User: The target is phosphoribosylpyrophosphate synthetase from Pontibacter, possibly a single domain of it.

Target sequence: MPSYSTLQEAIAALREQGFTHTFIIQNKQIFCPDREQTINPEQLTLLERHPIADPQLGQRELYGFRTHDGALALMTNTYAEYEPEVFENIFSRCVHHTTRRA

Starting nanobody, numbered sequentially along the chain: QVQLVESGGGSAQPGGSLRLSCAVSGSLSGLQFVGWFRQAPGKQRELVARISAYDGTTNYADSVKGRFTISRDNGWNTVYLQSNSLKPEDSAVYYCNVVKFDRPLPILLDYWGQGTQVTVSS

Modelled complex:
């Protein structure tokens, strides 16, 4: 698994892999600003999860999701610093994909 | 790019008060939260208080409820933490923080000040 030394480095790498959309949490829902739409977390597949020990931000995670229609999007866990229970409720509803192969 | 500068830290006696201020400069487009965190030696950083830019609601750590008040000016260019009834366990470095959507990346990012020390004598 690649290891990233900053959040910005991780974002750039995954953008190059086609994760061109962005998710944020807004009004306690996943929102995609570039599509101007609310996203149902139960329709997302988690493809990427990268823990990052950022020198300025501290411990962060970057998530890469695929939507039901095949789009690839990034989200960070920054929201969880302020609303950890809301974040965990939303994140636990996302469909998770095991990245390990047997 | 957002820059944050804290002020108003210092020493206090138990039961005293301090007013922390945070000067916020740069673009606030996409602002989601402003807040105060603190970190005591050997402990993890903890959220003290935050204001949602979406609906103006506030939230406080249980350890400071009823004693601390977060506020801001109309333009979100100054964020305050009124810290009353101070206790020795409130001693920490206090950090101002904002969370906003950064359009160039794009991604939601947090921005931090350098911190201001609060010391409450025992």
């Amino acid at each position: 698994m690649p290891s990233y030394s900053t959040l910005q480095e991780a974002i750039a790498a995954l953008r190059e892999q086609g994760f061109t959309h962005t998710f944020i949490i807004q009004n306690k829902q996943i929102f995609c600003p570039d599509r101007e739409q609310t996203i149902n977390p139960e329709q997302l597949t988690l493809l990427e999860r990268h823990p990052i020990a950022d020198p300025q931000l501290g411990q962060r995670e970057l998530y890469g999701f695929r939507t039901h229609d095949g789009a690839l999007a990034l989200m960070t866990n920054t929201y969880a610093e302020y609303e950890p229970e809301v974040f965990e409720n939303i994140f636990s509803r996302c469909v998770h994909h095991t990245t390990r192969r047997a | 790019q957002v820059q944050l500068v804290e002020s108003g830290g210092g020493s206090a006696q138990p039961g005293g008060s301090l007013r922390l201020s945070c000067a916020v400069s740069g673009s606030l487009s996409g602002l989601q939260f402003v807040g105060w965190f603190r970190q005591a030696p050997g402990k993890q950083r903890e959220l003290v208080a935050r204001i949602s830019a979406y609906d103006g609601t506030t939230n406080y750590a249980d350890s400071v409820k009823g004693r601390f008040t977060i506020s801001r000016d109309n333009g979100w260019n100054t964020v305050y933490l009124q810290s009353n009834s101070l206790k020795p366990e409130d001693s920490a470095v206090y950090y101002c923080n904002v969370v906003k959507f950064d359009r160039p990346l794009p991604i939601l990012l947090d921005y931090w000040g350098q911190g201001t020390q609060v010391t409450v004598s025992s």

Model: Every structure and every effect on binding here is a computational prediction, not a measurement.

User: Does I107→L, in the binder's CDR3, make association with the target less stable?

Model: Yes, association is predicted to become less stable. I107 rests against target helix residue I11 and strand residues L74 and T76. Leucine has the same size but branches differently, which may matter here. The candidate has no reliable pose, so that explanation is tentative.

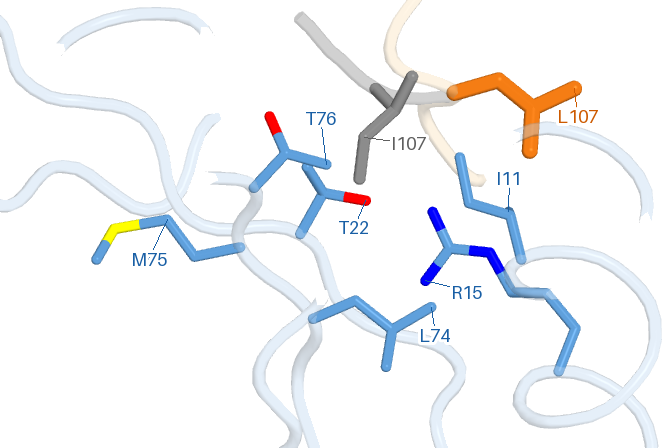
I107→L near target I11, L74 and T76, with the old side chain gray, the new one orange and target residues blue. In every panel, a dashed line is a polar contact in that particular model; the description keeps to bonds found in a majority of the models.

User: Is F33→A/G35→E/L108→I harmful or helpful to the complex?

Model: Very harmful, by prediction. Binder F33 in CDR1 lies against target Y79, Y82 and E83, L108 in CDR3 meets target I24, and G35 has no steady contact. Removing the ring could be costly, but the candidate cannot be placed confidently and no single replacement can be blamed.

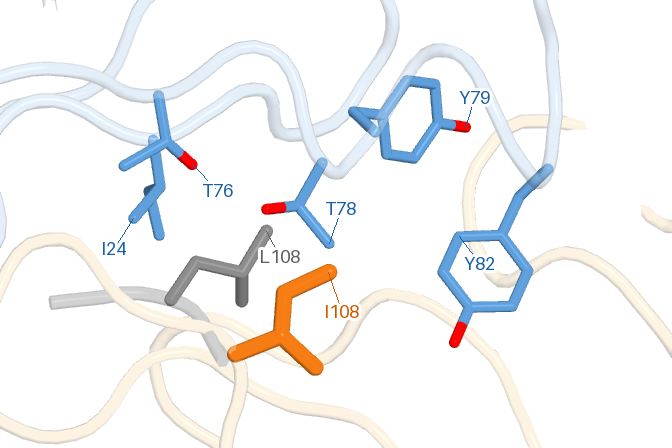
L108→I with target I24, T76, T78, Y79 and Y82.

User: Does L105→I/P106→V/D110→E, all in CDR3, give better affinity than the running best has?

Model: No, predicted affinity is about equal. The longer E110 keeps the salt bridge to target R60, reaches target L57 and hydrogen-bonds to T78. However, V106 only grazes target R15 and T22, where proline made backbone hydrogen bonds, while I105 keeps its bond to R15. Gains and losses may cancel, and the starting design stays.

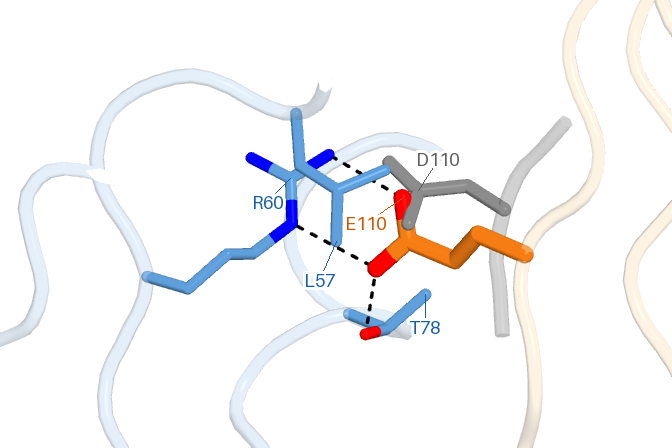
D110→E with target L57, R60 and T78.

User: Would V99→L, in CDR3, help or hurt the interaction?

Model: It is predicted to help greatly. Valine touches T78 and Y82 on a target helix. Leucine keeps both and extends to Y79, which binder L108 now meets too. The extra nonpolar reach probably fills the space beside these tyrosines better. This candidate becomes the running best.

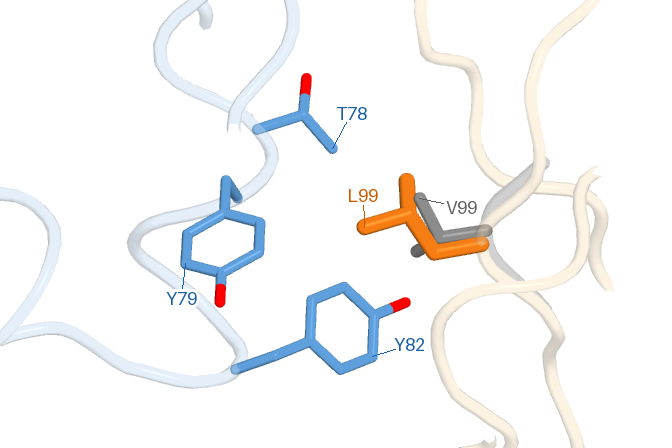
V99→L with target T78, Y79 and Y82.

User: Does S52→N/I107→W make the binder stick better?

Model: No, predicted binding is much worse. N52 in CDR2 only brushes target Y79 and E83. W107 keeps isoleucine's partners and adds target R15 and T22, but binder L99 loses target Y79, and framework R45 loses its salt bridge to target E81. A broader contact at one position may come at a cost elsewhere.

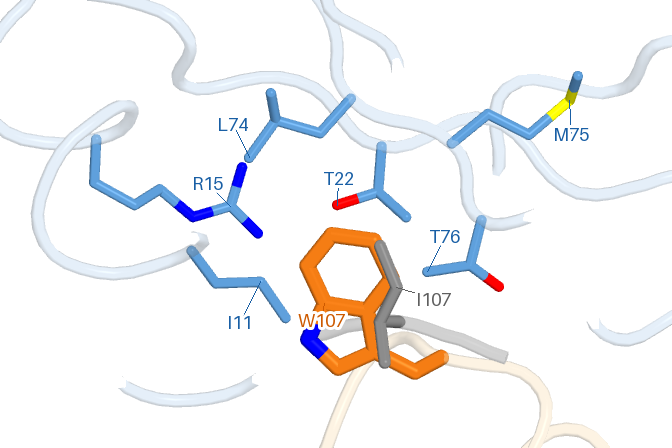
I107→W with target I11, R15, T22, L74 and T76.

User: Does F33→L make association less stable?

Model: Yes, much less stable in the prediction. Leucine still meets target Y79 and Y82 but no longer reaches E83, and binder Q32 loses its hydrogen bond to the backbone of target I25. A flat aromatic ring seems to suit this tyrosine-rich surface better than a smaller, branched side chain.

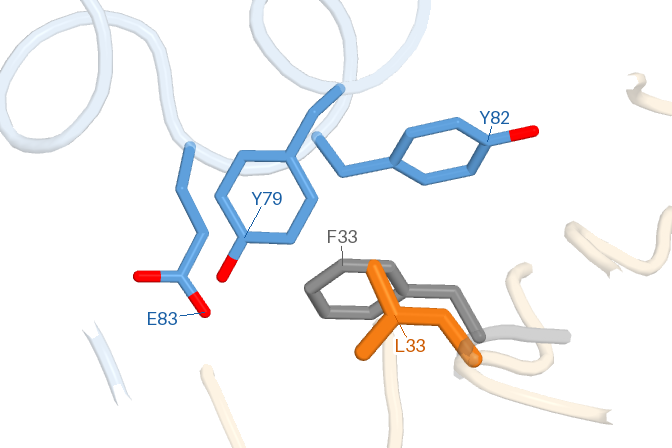
F33→L with target Y79, Y82 and E83.

User: Is I107→L/D110→E harmful or helpful?

Model: It is predicted to be very harmful. L107 touches target I11 and T22 but gives up L74 and T76. E110 keeps the salt bridge to target R60, while binder L99 loses target Y79. Leucine at 107 was already unfavorable alone, making it the likelier culprit.

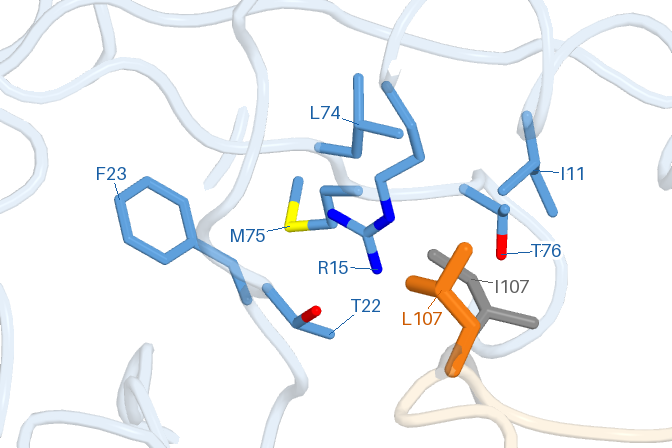
I107→L with target I11, T22, L74 and T76.

User: Does Y54→F/L99→V improve affinity over the running best?

Model: No, predicted affinity is far poorer. Without its hydroxyl, CDR2 residue 54 still touches target N27 but cannot hydrogen-bond to it. V99 retains target Y82 and loses T78 and Y79. Undoing the earlier leucine gain probably explains much of the drop, though the lost bond may contribute.

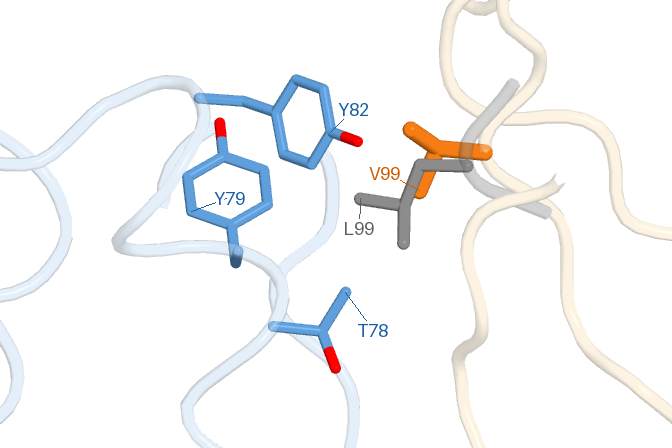
L99→V with target T78, Y79 and Y82.

User: Would I107→W on its own help or hurt?

Model: It is predicted to hurt badly. Isoleucine sits against target I11, L74 and T76, whereas the tryptophan candidate has no trustworthy pose to compare. With the binder's current residues around it, the larger ring may be hard to accommodate.

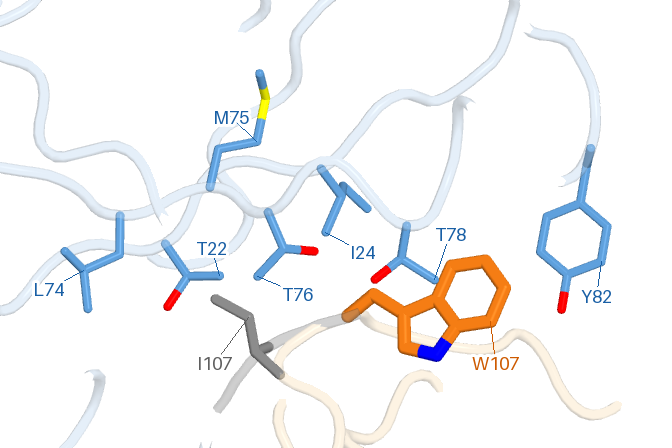
I107→W with target T22, I24, L74, M75 and T76.

User: Does V98→L/D110→P, both in CDR3, make the binder stick better?

Model: No, binding is expected to be much worse. Either side chain at 98 only skims target Y82. P110 touches target L57 and T78 but loses the salt bridge to R60, and binder Q32 loses its bond to target I25. Proline offers the arginine no polar side chain and constrains the backbone, either of which could contribute.

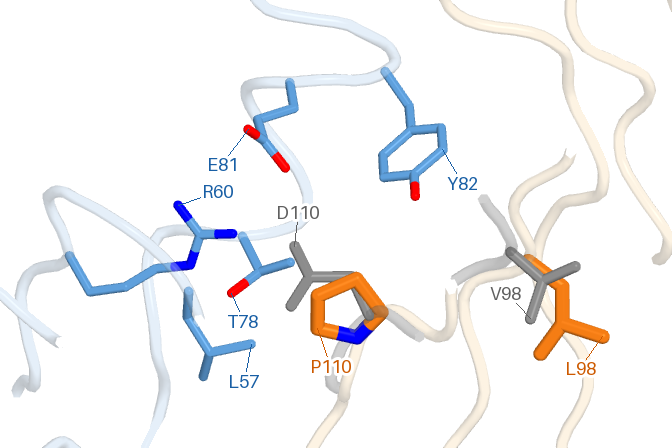
D110→P and V98→L with target L57, R60, T78, E81 and Y82.

User: Does P104→Q/P106→L/I107→W, all in CDR3, make association less stable?

Model: Yes, it is predicted to be less stable. The pose shifts: L106 takes over target I11, L74 and T76, isoleucine's former partners, while W107 moves toward target R60, N77 and T78. Q104 makes little contact. Binder F33 loses target Y79 and Y82, which may outweigh a new salt bridge from binder R103 to target D34.

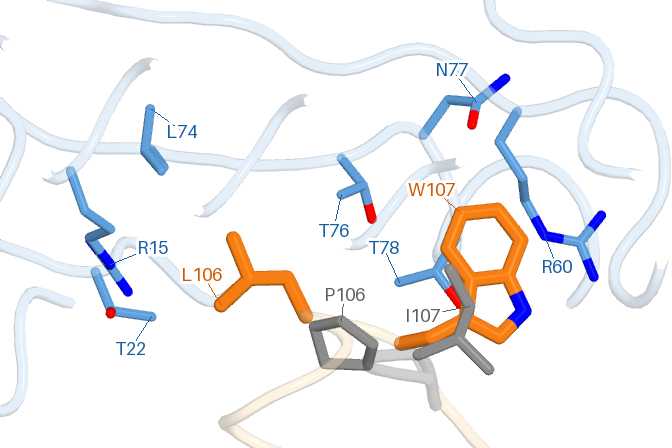
I107→W and P106→L with target R15, T22, R60, L74, T76 and T78, the old binder laid onto the new pose.

User: Is L99→I/L109→A, in CDR3, harmful or helpful?

Model: Harmful, according to the prediction. I99 keeps target Y82 but loses T78 and Y79, and A109 gives up faint contacts with target L7 and L57. The binder shifts, pulling framework F37 off target E81 and Y82. Like valine, isoleucine branches near the backbone, which may suit position 99 poorly.

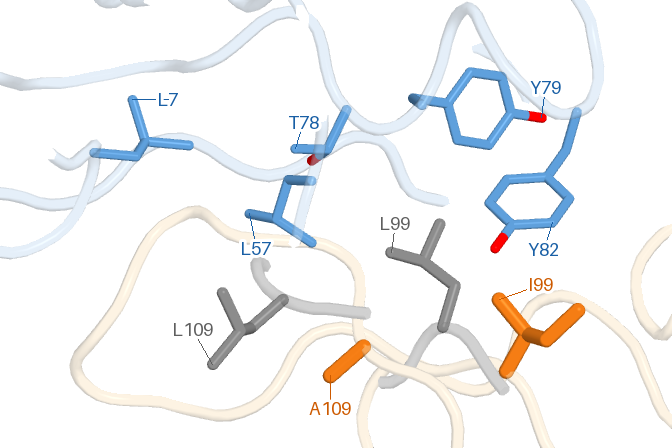
L99→I and L109→A with target L7, L57, T78, Y79 and Y82.

User: Does F33→W/L99→F/L109→F give better affinity than the running best?

Model: No, computed affinity is far poorer. W33 and F99 keep their predecessors' partners, and F109 settles against target L7, Q8 and L57. Yet binder Q32 loses target I25, and binder F37 and R45 lose target E81. The combined bulk may keep the rest of the binder from seating properly.

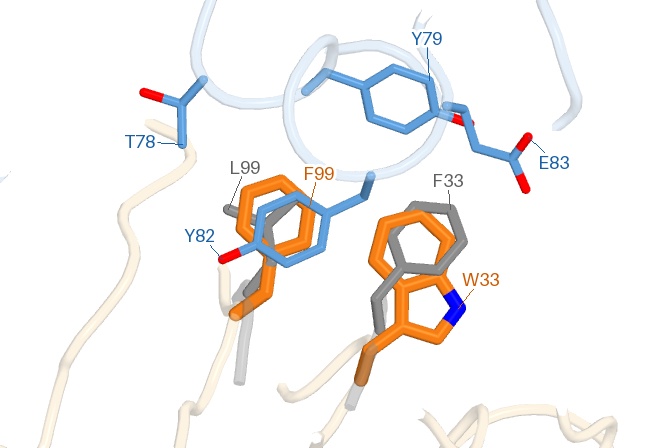
F33→W and L99→F with target T78, Y79, Y82 and E83.

User: Would Y54→W/N97→H help or hurt?

Model: It would hurt greatly, by prediction. Binder Y54 touches and hydrogen-bonds to target N27, and N97 in CDR3 does the same with target Y82. Larger rings may disturb those bonds, but no dependable pose emerges, so the cause remains uncertain.

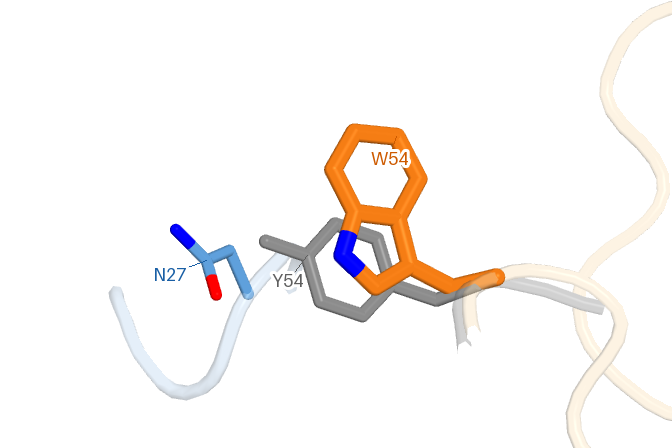
Y54→W near target N27, the variant laid onto the earlier design's pose.

User: Does S52→N/P106→L/D110→Q make the binder stick better?

Model: Yes, predicted binding improves. N52 gains a hydrogen bond to target E83, and L106 preserves the backbone bonds to target R15 and T22. Q110 trades the salt bridge for hydrogen bonds to target R60, E81 and Y82. A neutral amide can donate and accept, and it avoids aspartate's like charge beside E81. The replacements cannot be credited separately, and all carry forward into the new running best.

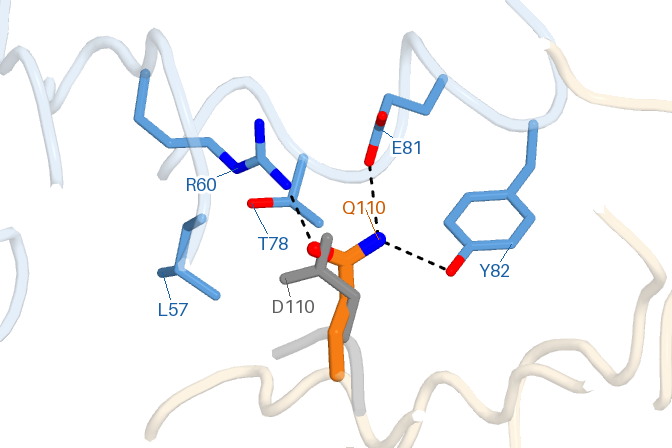
D110→Q with target R60, T78, E81 and Y82.

User: Does F33→L/L108→V make association less stable?

Model: Yes, predicted stability falls sharply. L33 keeps target Y82 but loses Y79 and E83, and binder N52 loses its bond to E83. The shorter V108 still touches target I24. Removing the ring at 33 again appears to loosen the fit around the target's tyrosines.

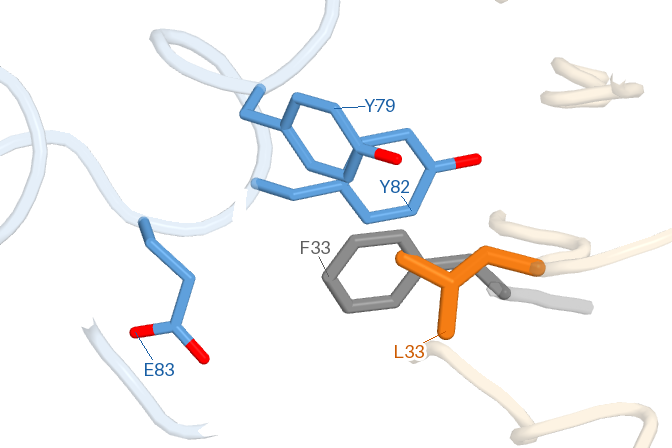
F33→L with target Y79, Y82 and E83.

User: Is F33→L alone harmful or helpful in this running best?

Model: It is predicted to be harmful. Leucine holds target Y79 and Y82 but misses E83, and binder R50 loses its hydrogen bond to the backbone of Y82. The drop is smaller than in the previous candidate, suggesting that L108→V added a cost of its own.

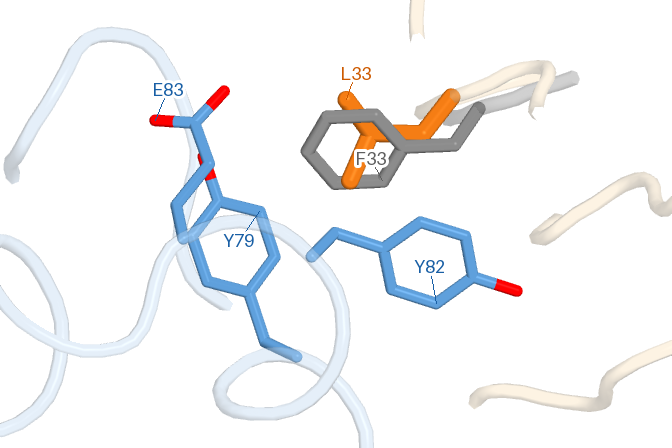
F33→L alone with target Y79, Y82 and E83.

User: Does Y54→E/I107→W give better affinity than the running best?

Model: Yes, predicted affinity is better. E54 keeps contact with target Q26 and hydrogen-bonds to the backbone of N27. I107 touches only target I11 in this background, whereas W107 also spreads over strand residues T22, L62, L74, M75 and T76. Binder L106 now leans on target T22 and D34 as well.

Tryptophan fared poorly before, so its fit probably depends on the other replacements now present, and E54's share is unknown. Both carry forward into the new running best.

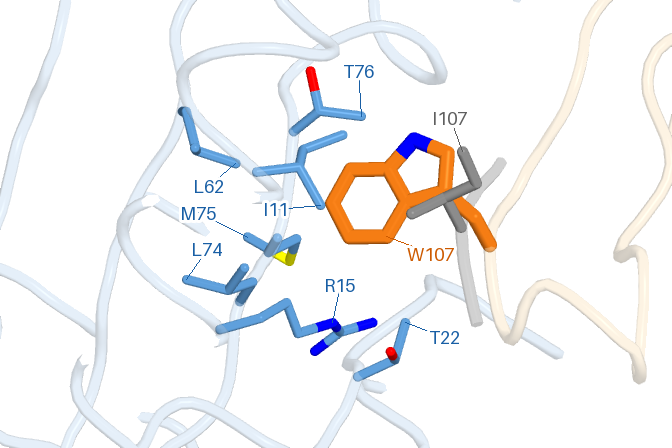
I107→W with target I11, T22, L62, L74, M75 and T76.

User: Would L99→V/L106→S help or hurt?

Model: It is expected to hurt greatly. S106 keeps the backbone bonds to target R15 and T22 but loses leucine's side-chain contact with T22 and D34. Both leucine and valine at 99 touch target Y82 here, so the contacts reveal no loss there, although valine was less favorable earlier. Both replacements remove nonpolar surface and may share the cost.

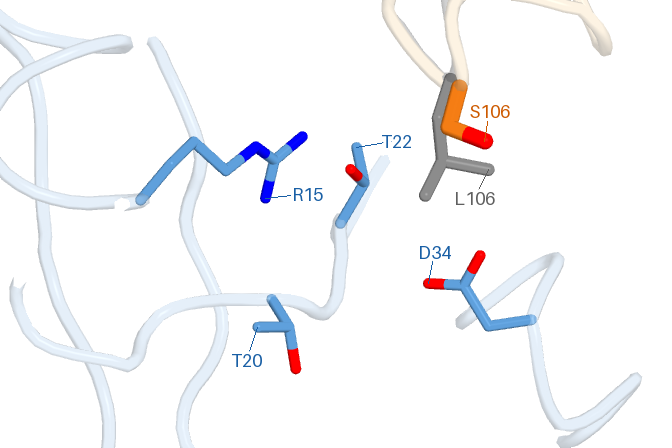
L106→S with target R15, T20, T22 and D34.

User: Which design is best overall, and what does this target want from a binder?

Model: The best carries S52→N/Y54→E/V99→L/P106→L/I107→W/D110→Q. It is predicted to bind far better than the start, with a confidently modelled interface.

Final sequence: QVQLVESGGGSAQPGGSLRLSCAVSGSLSGLQFVGWFRQAPGKQRELVARINAEDGTTNYADSVKGRFTISRDNGWNTVYLQSNSLKPEDSAVYYCNVLKFDRPLLWLLQYWGQGTQVTVSS

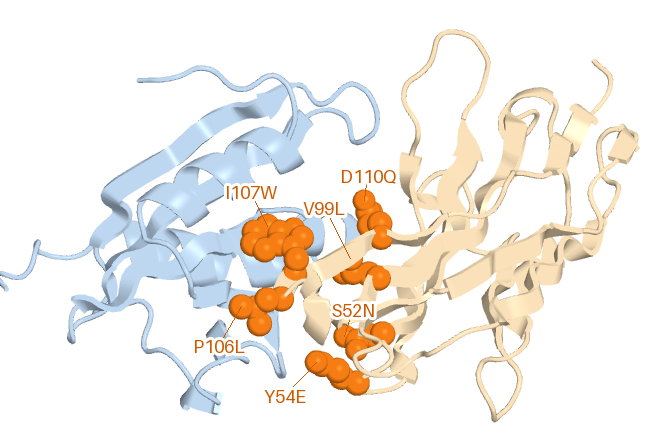
The final complex, target pale blue and binder pale orange, with side chains that differ from the start as orange spheres.

The predictions favor close coverage of the target helix around Y82. Binder F33 supplies an aromatic ring, L99 a nonpolar side chain that outperforms valine, and framework F37 further contact, while N97 and R50 add hydrogen bonds.

Along the target's strands, they favor nonpolar CDR3 side chains: F101 and L108 against target I24, and L106 against target T22, with its backbone bonded to R15 and T22. At 107, tryptophan covers the patch between target I11, L62 and L74, but it is favored only alongside N52, E54, L106 and Q110. In the earlier backgrounds, isoleucine does better.

Around these patches, the favored design uses hydrogen bonds: binder Q110 to target R60, E81 and Y82, N52 to target E83, and Q32 and E54 to the backbones of target I25 and N27. The replacements among these were tested only in combinations.

The predictions disfavor shrinking F33, returning to valine at 99 and placing leucine at 107. Combinations with isoleucine at 99, valine at 108, serine at 106, proline at 110 or several enlarged aromatics also fare poorly. Extra contacts appear worthwhile only when the rest of the binder stays seated.